Client: I have a nanobody designed against a ribosomal protein L7Ae/L30e/S12e/Gadd45 domain-containing protein from the Terrabacteria group.

The target sequence is: MTNELNNFLHLLKRSGHYRFGADYLRESNARKIALVLTSDDLSEYTKTKVNNFTLAHNIAQFDVPANIMSMLYPGKTIKVLVVTNHQSAQKIANLMKEGN

The starting nanobody is: DVQLVESGGGLVQPGGSLRLSCAASGFTVIDNQMGWFRQAPGKEREFIGGILGGSDKAIYAVSVKGRFTISRDNSKNTLYLQMNSLRPEDTAVYYCAALDYDPSRGFRFEIYWGQGTLVTVSS

Backbone model:
């Protein structure tokens, strides 16, 4: 599961169907957002604000290990990944539920 | 046929405690993202906290952290909100919400809301 997720996130990176950061999570963007991944080391304050937005807008949110996020963009601190493609979001959600 | 039914609201004195329940049918509480919201008269709906699918850890809004606890009972398919050290400003209608999807059908995620349960904190 973790290897499959990591591999898929690297494919997603190549496709461009993503945005970084909690700043993208606002009303004007809500219809473009299919899923949100939060790093498991994201502060509780920020994760709570993200969860407020995702629940209010029918957007799935999952925690992922911090090392997966850091390996996508070495040298950058990325803790929120916004997926903007519904097929990609469905694949991610399936991978996360199978791992539970 | 996802349904969420809140219960446990009532009148309580400041400093008191209440436990709210959100009984779910049509999906499993362990597998789904869920949360609690509240709405006081004349105010916008406020997020209290939530719990992600497959997670044992809840997250809380600053206004309630340390006083409120979110938990699940999988055998009863129920989400709980334990509210301690209640204050008059906690007076609100409390709502349970859940996000669900069916991976076999490829549907978009759907949010479901309960009907709400009133909590009044007053001397």
């Amino acid at each position: 599961m973790t290897n499959e997720l990591n591999n898929f996130l690297h494919l997603l990176k190549r496709s461009g169907h993503y945005r970084f950061g909690a700043d993208y999570l606002r009303e004007s963007n809500a219809r473009k957002i299919a899923l949100v991944l939060t790093s498991d080391d994201l502060s509780e304050y920020t994760k709570t604000k993200v969860n407020n937005f995702t629940l209010a807008h029918n957007i799935a949110q999952f925690d992922v290990p911090a090392n997966i996020m850091s390996m996508l963009y070495p040298g950058k601190t990325i803790k929120v990944l916004v997926v903007t493609n519904h097929q990609s979001a469905q694949k991610i959600a399936n991978l996360m539920k199978e791992g539970n | 046929d996802v349904q969420l039914v809140e219960s446990g609201g009532g009148l309580v004195q400041p400093g008191g405690s209440l436990r709210l329940s959100c009984a779910a049918s049509g999906f499993t509480v362990i597998d789904n993202q869920m949360g609690w919201f509240r709405q006081a008269p004349g105010k916008e709906r406020e997020f209290i906290g939530g719990i992600l699918g497959g997670s044992d850890k809840a997250i809380y809004a600053v206004s309630v952290k340390g006083r409120f606890t979110i938990s699940r009972d999988n055998s009863k398919n129920t989400l709980y909100l334990q509210m301690n050290s209640l204050r008059p400003e906690d007076t609100a209608v409390y709502y349970c919400a859940a996000l669900d999807y069916d991976p076999s059908r490829g549907f978009r995620f759907e949010i479901y809301w309960g009907q709400g349960t009133l909590v009044t904190v007053s001397s």

How does it sit on the target?

Consultant: All the structures and binding outcomes here are computed predictions, not measurements. Numbering runs sequentially along each chain.

The binder's framework lies along a target helix. Its Phe37 and Phe47 meet target Leu55, its Tyr60 backbone hydrogen-bonds to target Glu44 and Thr48, and its Lys65 forms a salt bridge with that glutamate. Gln33 in CDR1 and Leu52 in CDR2 reach the target strand at Gln61, while CDR3 covers target Asn58 to Ala60 and extends to Ala93 and Lys97. This design is our first reference, and any mutant that beats the reference replaces it.

Client: What does Gln33→Ile in CDR1 do?

Consultant: It is predicted to impair binding. The glutamine hydrogen-bonds to target Thr54 and the Gln61 backbone, and rests against Leu55 and Gln61. The mutant has no reliable pose, but an isoleucine side chain cannot make those bonds, a likely reason for the loss.

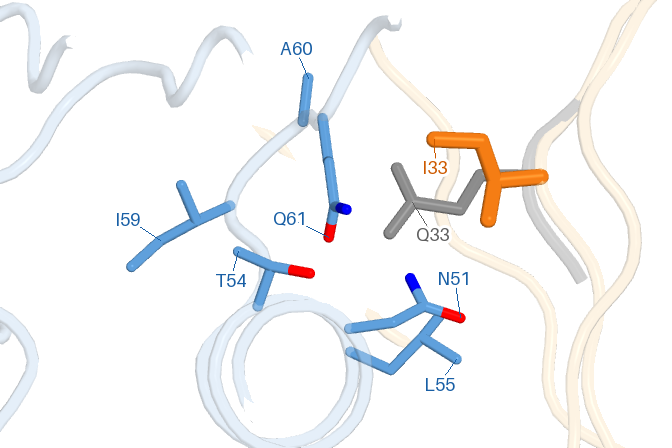
Gln33→Ile is laid onto the reference pose near target Thr54, Leu55 and Gln61, with the old side chain gray, the new one orange and target residues blue. Each close-up shows one of several predicted models, with close polar atoms joined by dashes; the discussion ignores those that don't recur across predictions.

Client: And Asp31→Glu in the same loop?

Consultant: Predicted binding is essentially unchanged. Either acid only grazes target Lys97, so the extra length seems to offer little. Binder Tyr101 shifts from target Ala93 to Gln90, and the reference stays.

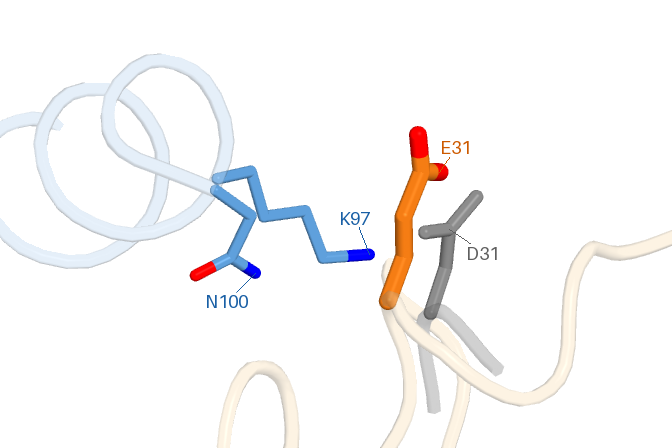
Asp31→Glu is shown with target Lys97 and Asn100.

Client: How about Leu99→Asp/Ile111→His in CDR3?

Consultant: The pair is predicted to impair binding. Binder Leu99 lies against target Asn58, Ile59 and Ala60, and binder Ile111 against target Leu55 and Asn58. More polar side chains probably spoil this packing, though the mutant's placement is uncertain and neither swap can be blamed alone.

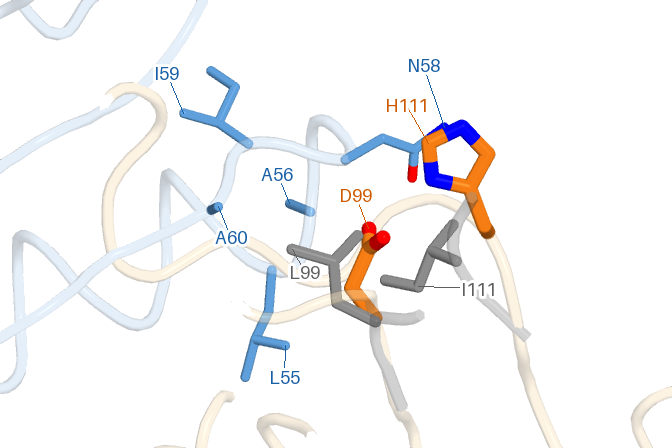
Leu99→Asp/Ile111→His is laid onto the reference pose beside target Leu55, Asn58, Ile59 and Ala60.

Client: What happens with Gln33→Trp?

Consultant: Tryptophan is predicted to impair binding. No dependable complex emerges, but its bulky ring seems unlikely to reproduce glutamine's hydrogen bonds to target Thr54 and Gln61.

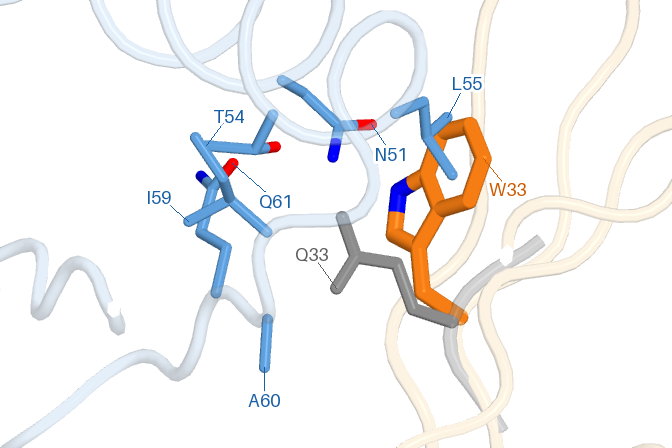
Gln33→Trp is overlaid on the reference pose near target Thr54, Leu55 and Gln61.

Client: What about Leu99→Trp/Pro103→Asp in CDR3?

Consultant: The prediction is impaired binding, with no trustworthy pose. Tryptophan may crowd target Asn58 to Ala60, where leucine fits. The proline only brushes target Gln90 and Asn94, but replacing it could loosen CDR3, so either swap may contribute.

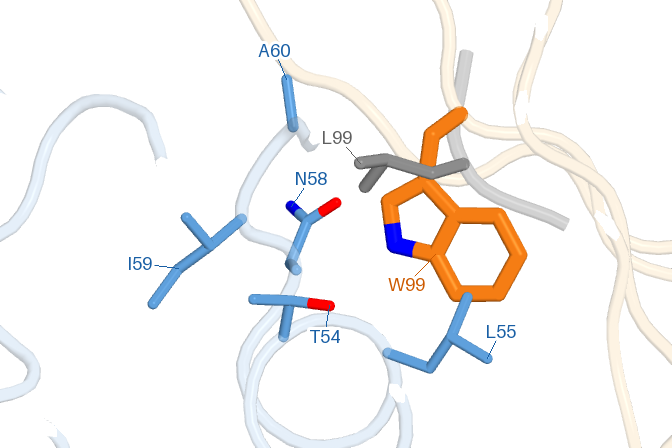
Leu99→Trp is shown with target Asn58, Ile59 and Ala60.

Client: How does Gln33→Phe fare?

Consultant: It is predicted to impair binding, and leaves the binder's position unresolved. Phenylalanine offers a surface for target Leu55 but no polar group for Thr54 or the Gln61 backbone, again suggesting that those hydrogen bonds matter.

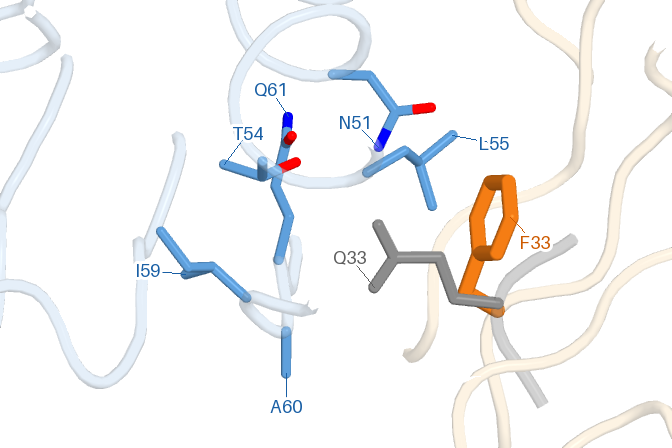
Gln33→Phe appears beside target Thr54, Leu55 and Gln61.

Client: And Gln33→Tyr/Arg108→Tyr?

Consultant: Together they are predicted to impair binding. Arg108 in CDR3 has no lasting target contact, and the mutant's contacts cannot be read reliably. Given the other swaps at binder position 33, losing glutamine's hydrogen bonds is the likelier cause, although this pair does not isolate it.

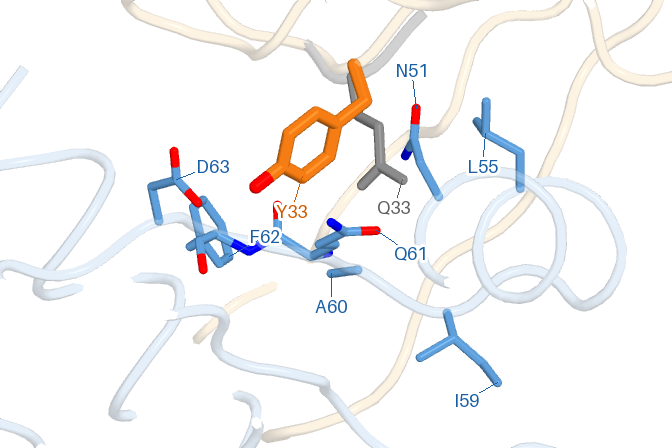
Gln33→Tyr is laid onto the reference pose near target Leu55, Gln61 and Phe62.

Client: What comes of Leu52→Phe/Ile111→Met, in CDR2 and CDR3?

Consultant: Binding is predicted to be impaired. Binder Leu52 sits along target Gln61, Phe62 and Asp63, while binder Ile111 meets target Leu55 and Asn58. Both replacements are hydrophobic, yet no convincing pose results, so shape may matter at one or both sites.

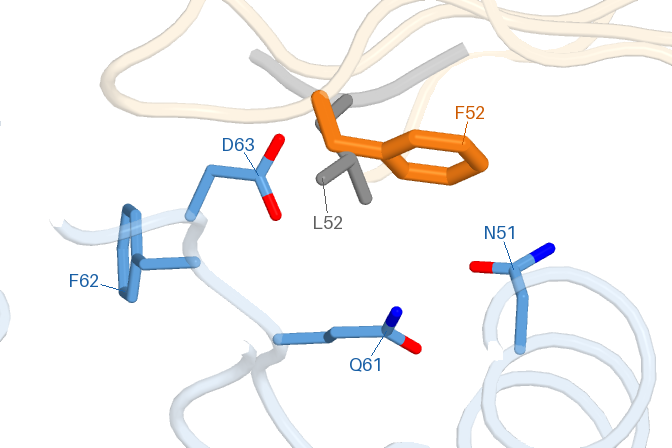
Leu52→Phe is shown with target Gln61, Phe62 and Asp63.

Client: What about Gly54→Tyr in CDR2?

Consultant: This swap is predicted to improve binding greatly. Glycine scarcely reaches target Asn100, whereas tyrosine settles against target Phe62, Met96, Lys97 and Asn100. Its ring probably covers a largely nonpolar patch that glycine leaves open. This mutant becomes the reference.

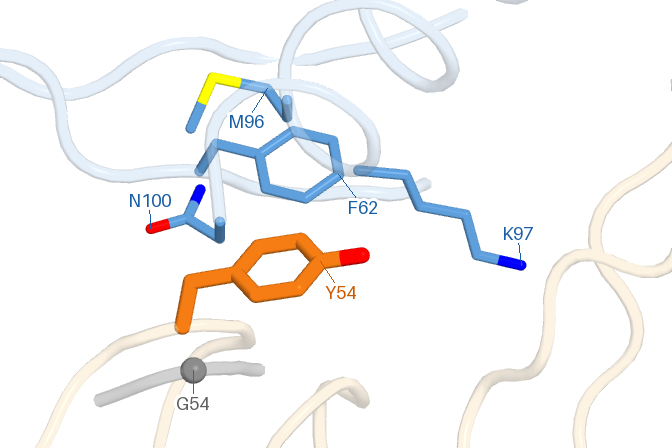
Gly54→Tyr is shown with target Phe62, Met96, Lys97 and Asn100.

Client: How does Ile51→Gln/Phe107→Thr compare with that?

Consultant: It leaves predicted binding about level, so neither swap is kept. Either residue at CDR2 position 51 only skims target Asn51. In CDR3, Phe107 leans on target His86 and Gln90, while threonine keeps just a glancing contact with Gln90. The contacts don't explain why that loss is tolerated.

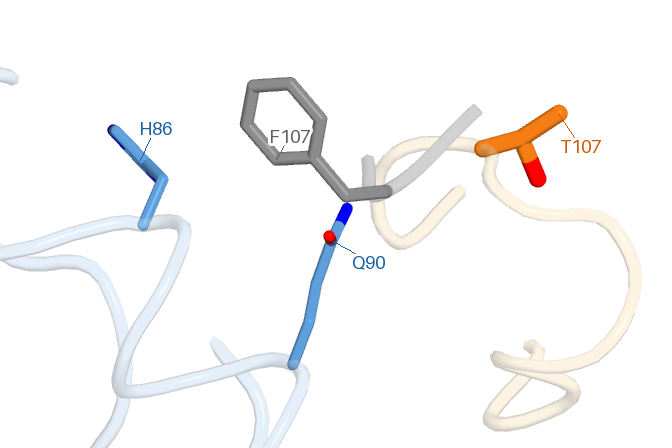
Phe107→Thr appears beside target His86 and Gln90.

Client: And Phe107→Tyr alone?

Consultant: It is predicted to improve binding. The ring keeps its contacts with target His86 and Gln90 and adds Ala34 and Ala89. Tyrosine also hydrogen-bonds to the target's Ala34 backbone, so its hydroxyl plausibly anchors the ring. Although binder Leu99 loses contact with target Ala60, Tyr107 joins Tyr54 in the reference.

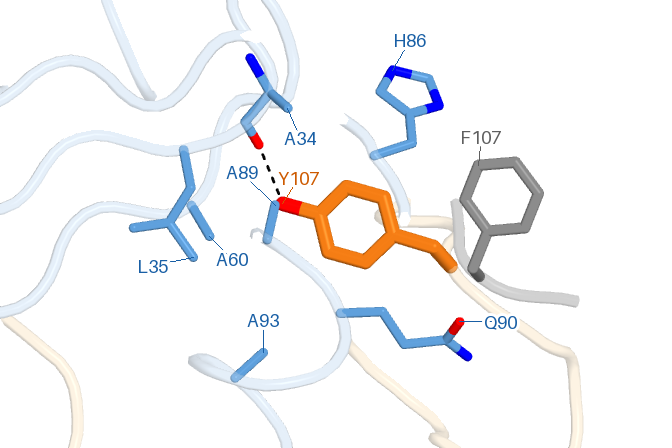
Phe107→Tyr is shown with target Ala34, His86, Ala89 and Gln90.

Client: What does Gly53→Pro/Phe109→Tyr do?

Consultant: The combination is predicted to improve binding, and both swaps carry forward. In CDR2, proline rests on target Phe62, which glycine hardly contacts, and it may also stiffen the loop. In CDR3, either ring at position 109 lies against target Ala60. The new proline contact is suggestive, but the credit belongs to the pair.

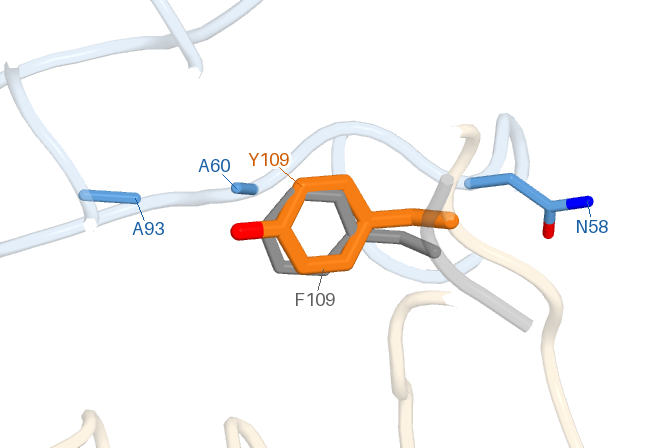
Phe109→Tyr is shown with target Asn58, Ala60 and Ala93.

Client: What if this reference takes Tyr54→Gly?

Consultant: Reverting is predicted to impair binding. Contacts with target Phe62, Met96 and Lys97 vanish, leaving a faint touch on Asn100. The ring apparently still matters with proline next door, and the reference keeps it.

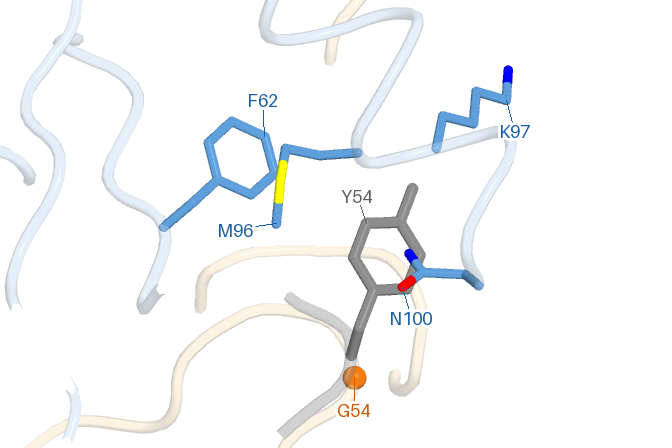
Tyr54→Gly appears beside target Phe62, Met96, Lys97 and Asn100.

Client: How about Ile30→Ser/Asp100→Ile, in CDR1 and CDR3?

Consultant: These swaps are predicted to improve binding, and both enter the reference. Neither position makes steady contact with the target before or after, so the contacts don't explain the gain. An effect on loop shape or overall charge is possible.

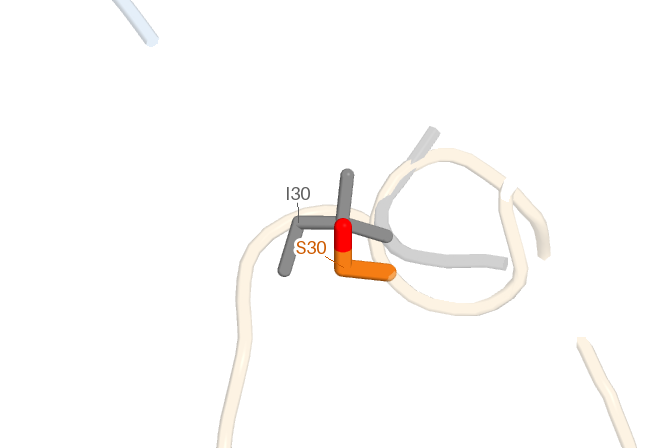
Ile30→Ser is shown with no target residue close enough to draw.

Client: And Lys57→Leu in CDR2?

Consultant: Predicted binding stays much the same. Neither side chain engages the target consistently, which fits that result. The reference retains lysine.

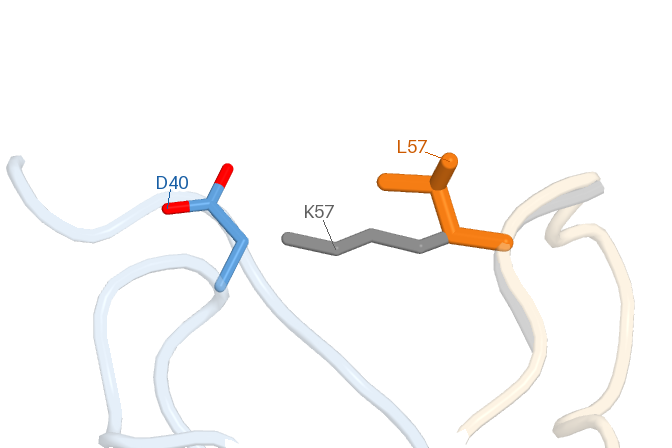
Lys57→Leu is shown with target Asp40.

Client: What happens with Gly50→Asp/Tyr109→Asp?

Consultant: This mutant is predicted to impair binding severely, and it cannot be placed with confidence. Gly50 in CDR2 lies just within reach of target Asn51, and binder Tyr109 covers target Ala60. The pair removes an aromatic contact and may bury two negative charges without partners, though each swap's share is unknown.

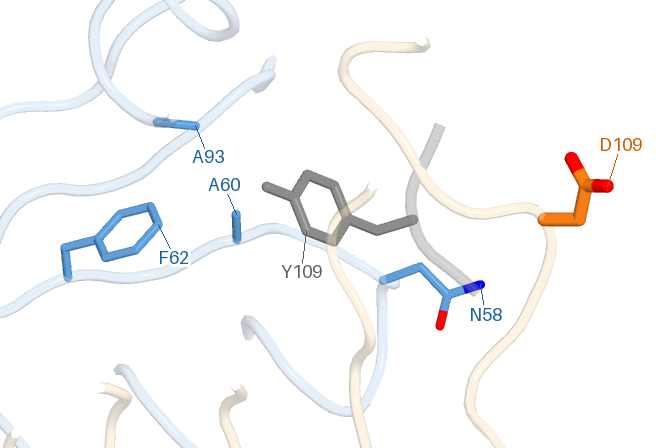
Tyr109→Asp is laid onto the reference pose near target Asn58, Ala60, Phe62 and Ala93.

Client: What about Gly50→Tyr?

Consultant: Tyrosine here is predicted to impair binding. It gains packing against target Asn51 and Leu55, and binder Asp31 gains a salt bridge to target Lys97. However, binder Gln33 loses its hydrogen bond to target Thr54 and its contact with Leu55, and binder Phe47 comes off target Thr48. The added bulk seems to displace contacts worth more than those it brings.

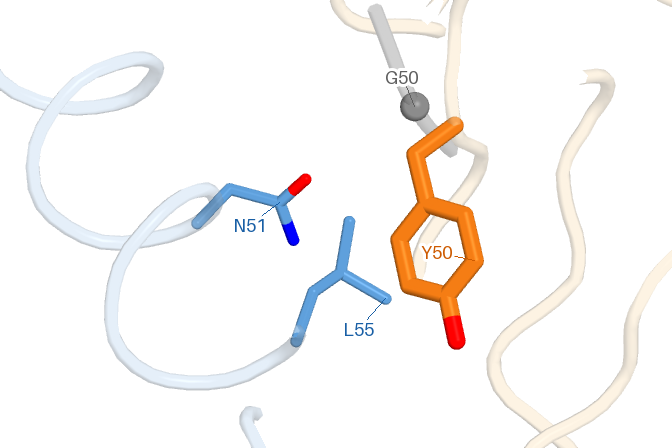
Gly50→Tyr is shown with target Asn51 and Leu55.

Client: And Tyr54→Asp?

Consultant: Impaired binding is the prediction. Like glycine, aspartate only grazes target Asn100 and gives up Phe62, Met96 and Lys97. It makes no salt bridge with that lysine, suggesting that this patch rewards a broad ring over a short acid.

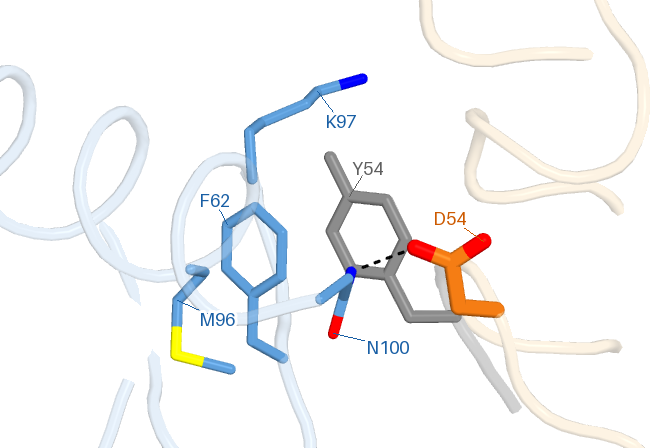
Tyr54→Asp is shown with target Phe62, Met96, Lys97 and Asn100.

Client: Which design comes out best overall?

Consultant: The one carrying Ile30→Ser/Gly53→Pro/Gly54→Tyr/Asp100→Ile/Phe107→Tyr/Phe109→Tyr. It is predicted to bind far better than the start, and its interface is modelled with confidence.

Its sequence is: DVQLVESGGGLVQPGGSLRLSCAASGFTVSDNQMGWFRQAPGKEREFIGGILPYSDKAIYAVSVKGRFTISRDNSKNTLYLQMNSLRPEDTAVYYCAALIYDPSRGYRYEIYWGQGTLVTVSS

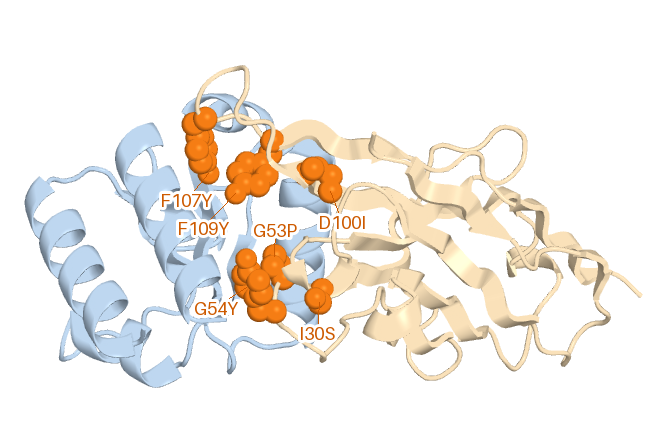
The whole final complex shows the target in pale blue and the binder in pale orange, with side chains that differ from the start as orange spheres.

Client: So what does this target want from a binder?

Consultant: The predictions favor tyrosine at binder position 54, covering the target patch around Phe62 and Met96, and tyrosine at 107, bonding to the target's Ala34 backbone. At binder position 33 they favor glutamine, with its hydrogen bonds to target Thr54 and Gln61.

Support for other binder positions comes only from paired swaps: Pro53 with Tyr109, Ser30 with Ile100, and the retained aliphatic side chains of Leu52, Leu99 and Ile111. The framework's Phe37, Phe47, Ile59, Tyr60, Val62 and Lys65 hold the target helix in the model, though no mutant tests them.

The predictions argue against hydrophobic or aromatic replacements at binder position 33, glycine or aspartate at 54, bulk in place of Gly50 and, less certainly, acids at 50, 99 or 109. They favor covering open target surface while leaving the existing hydrogen bonds and close packing undisturbed.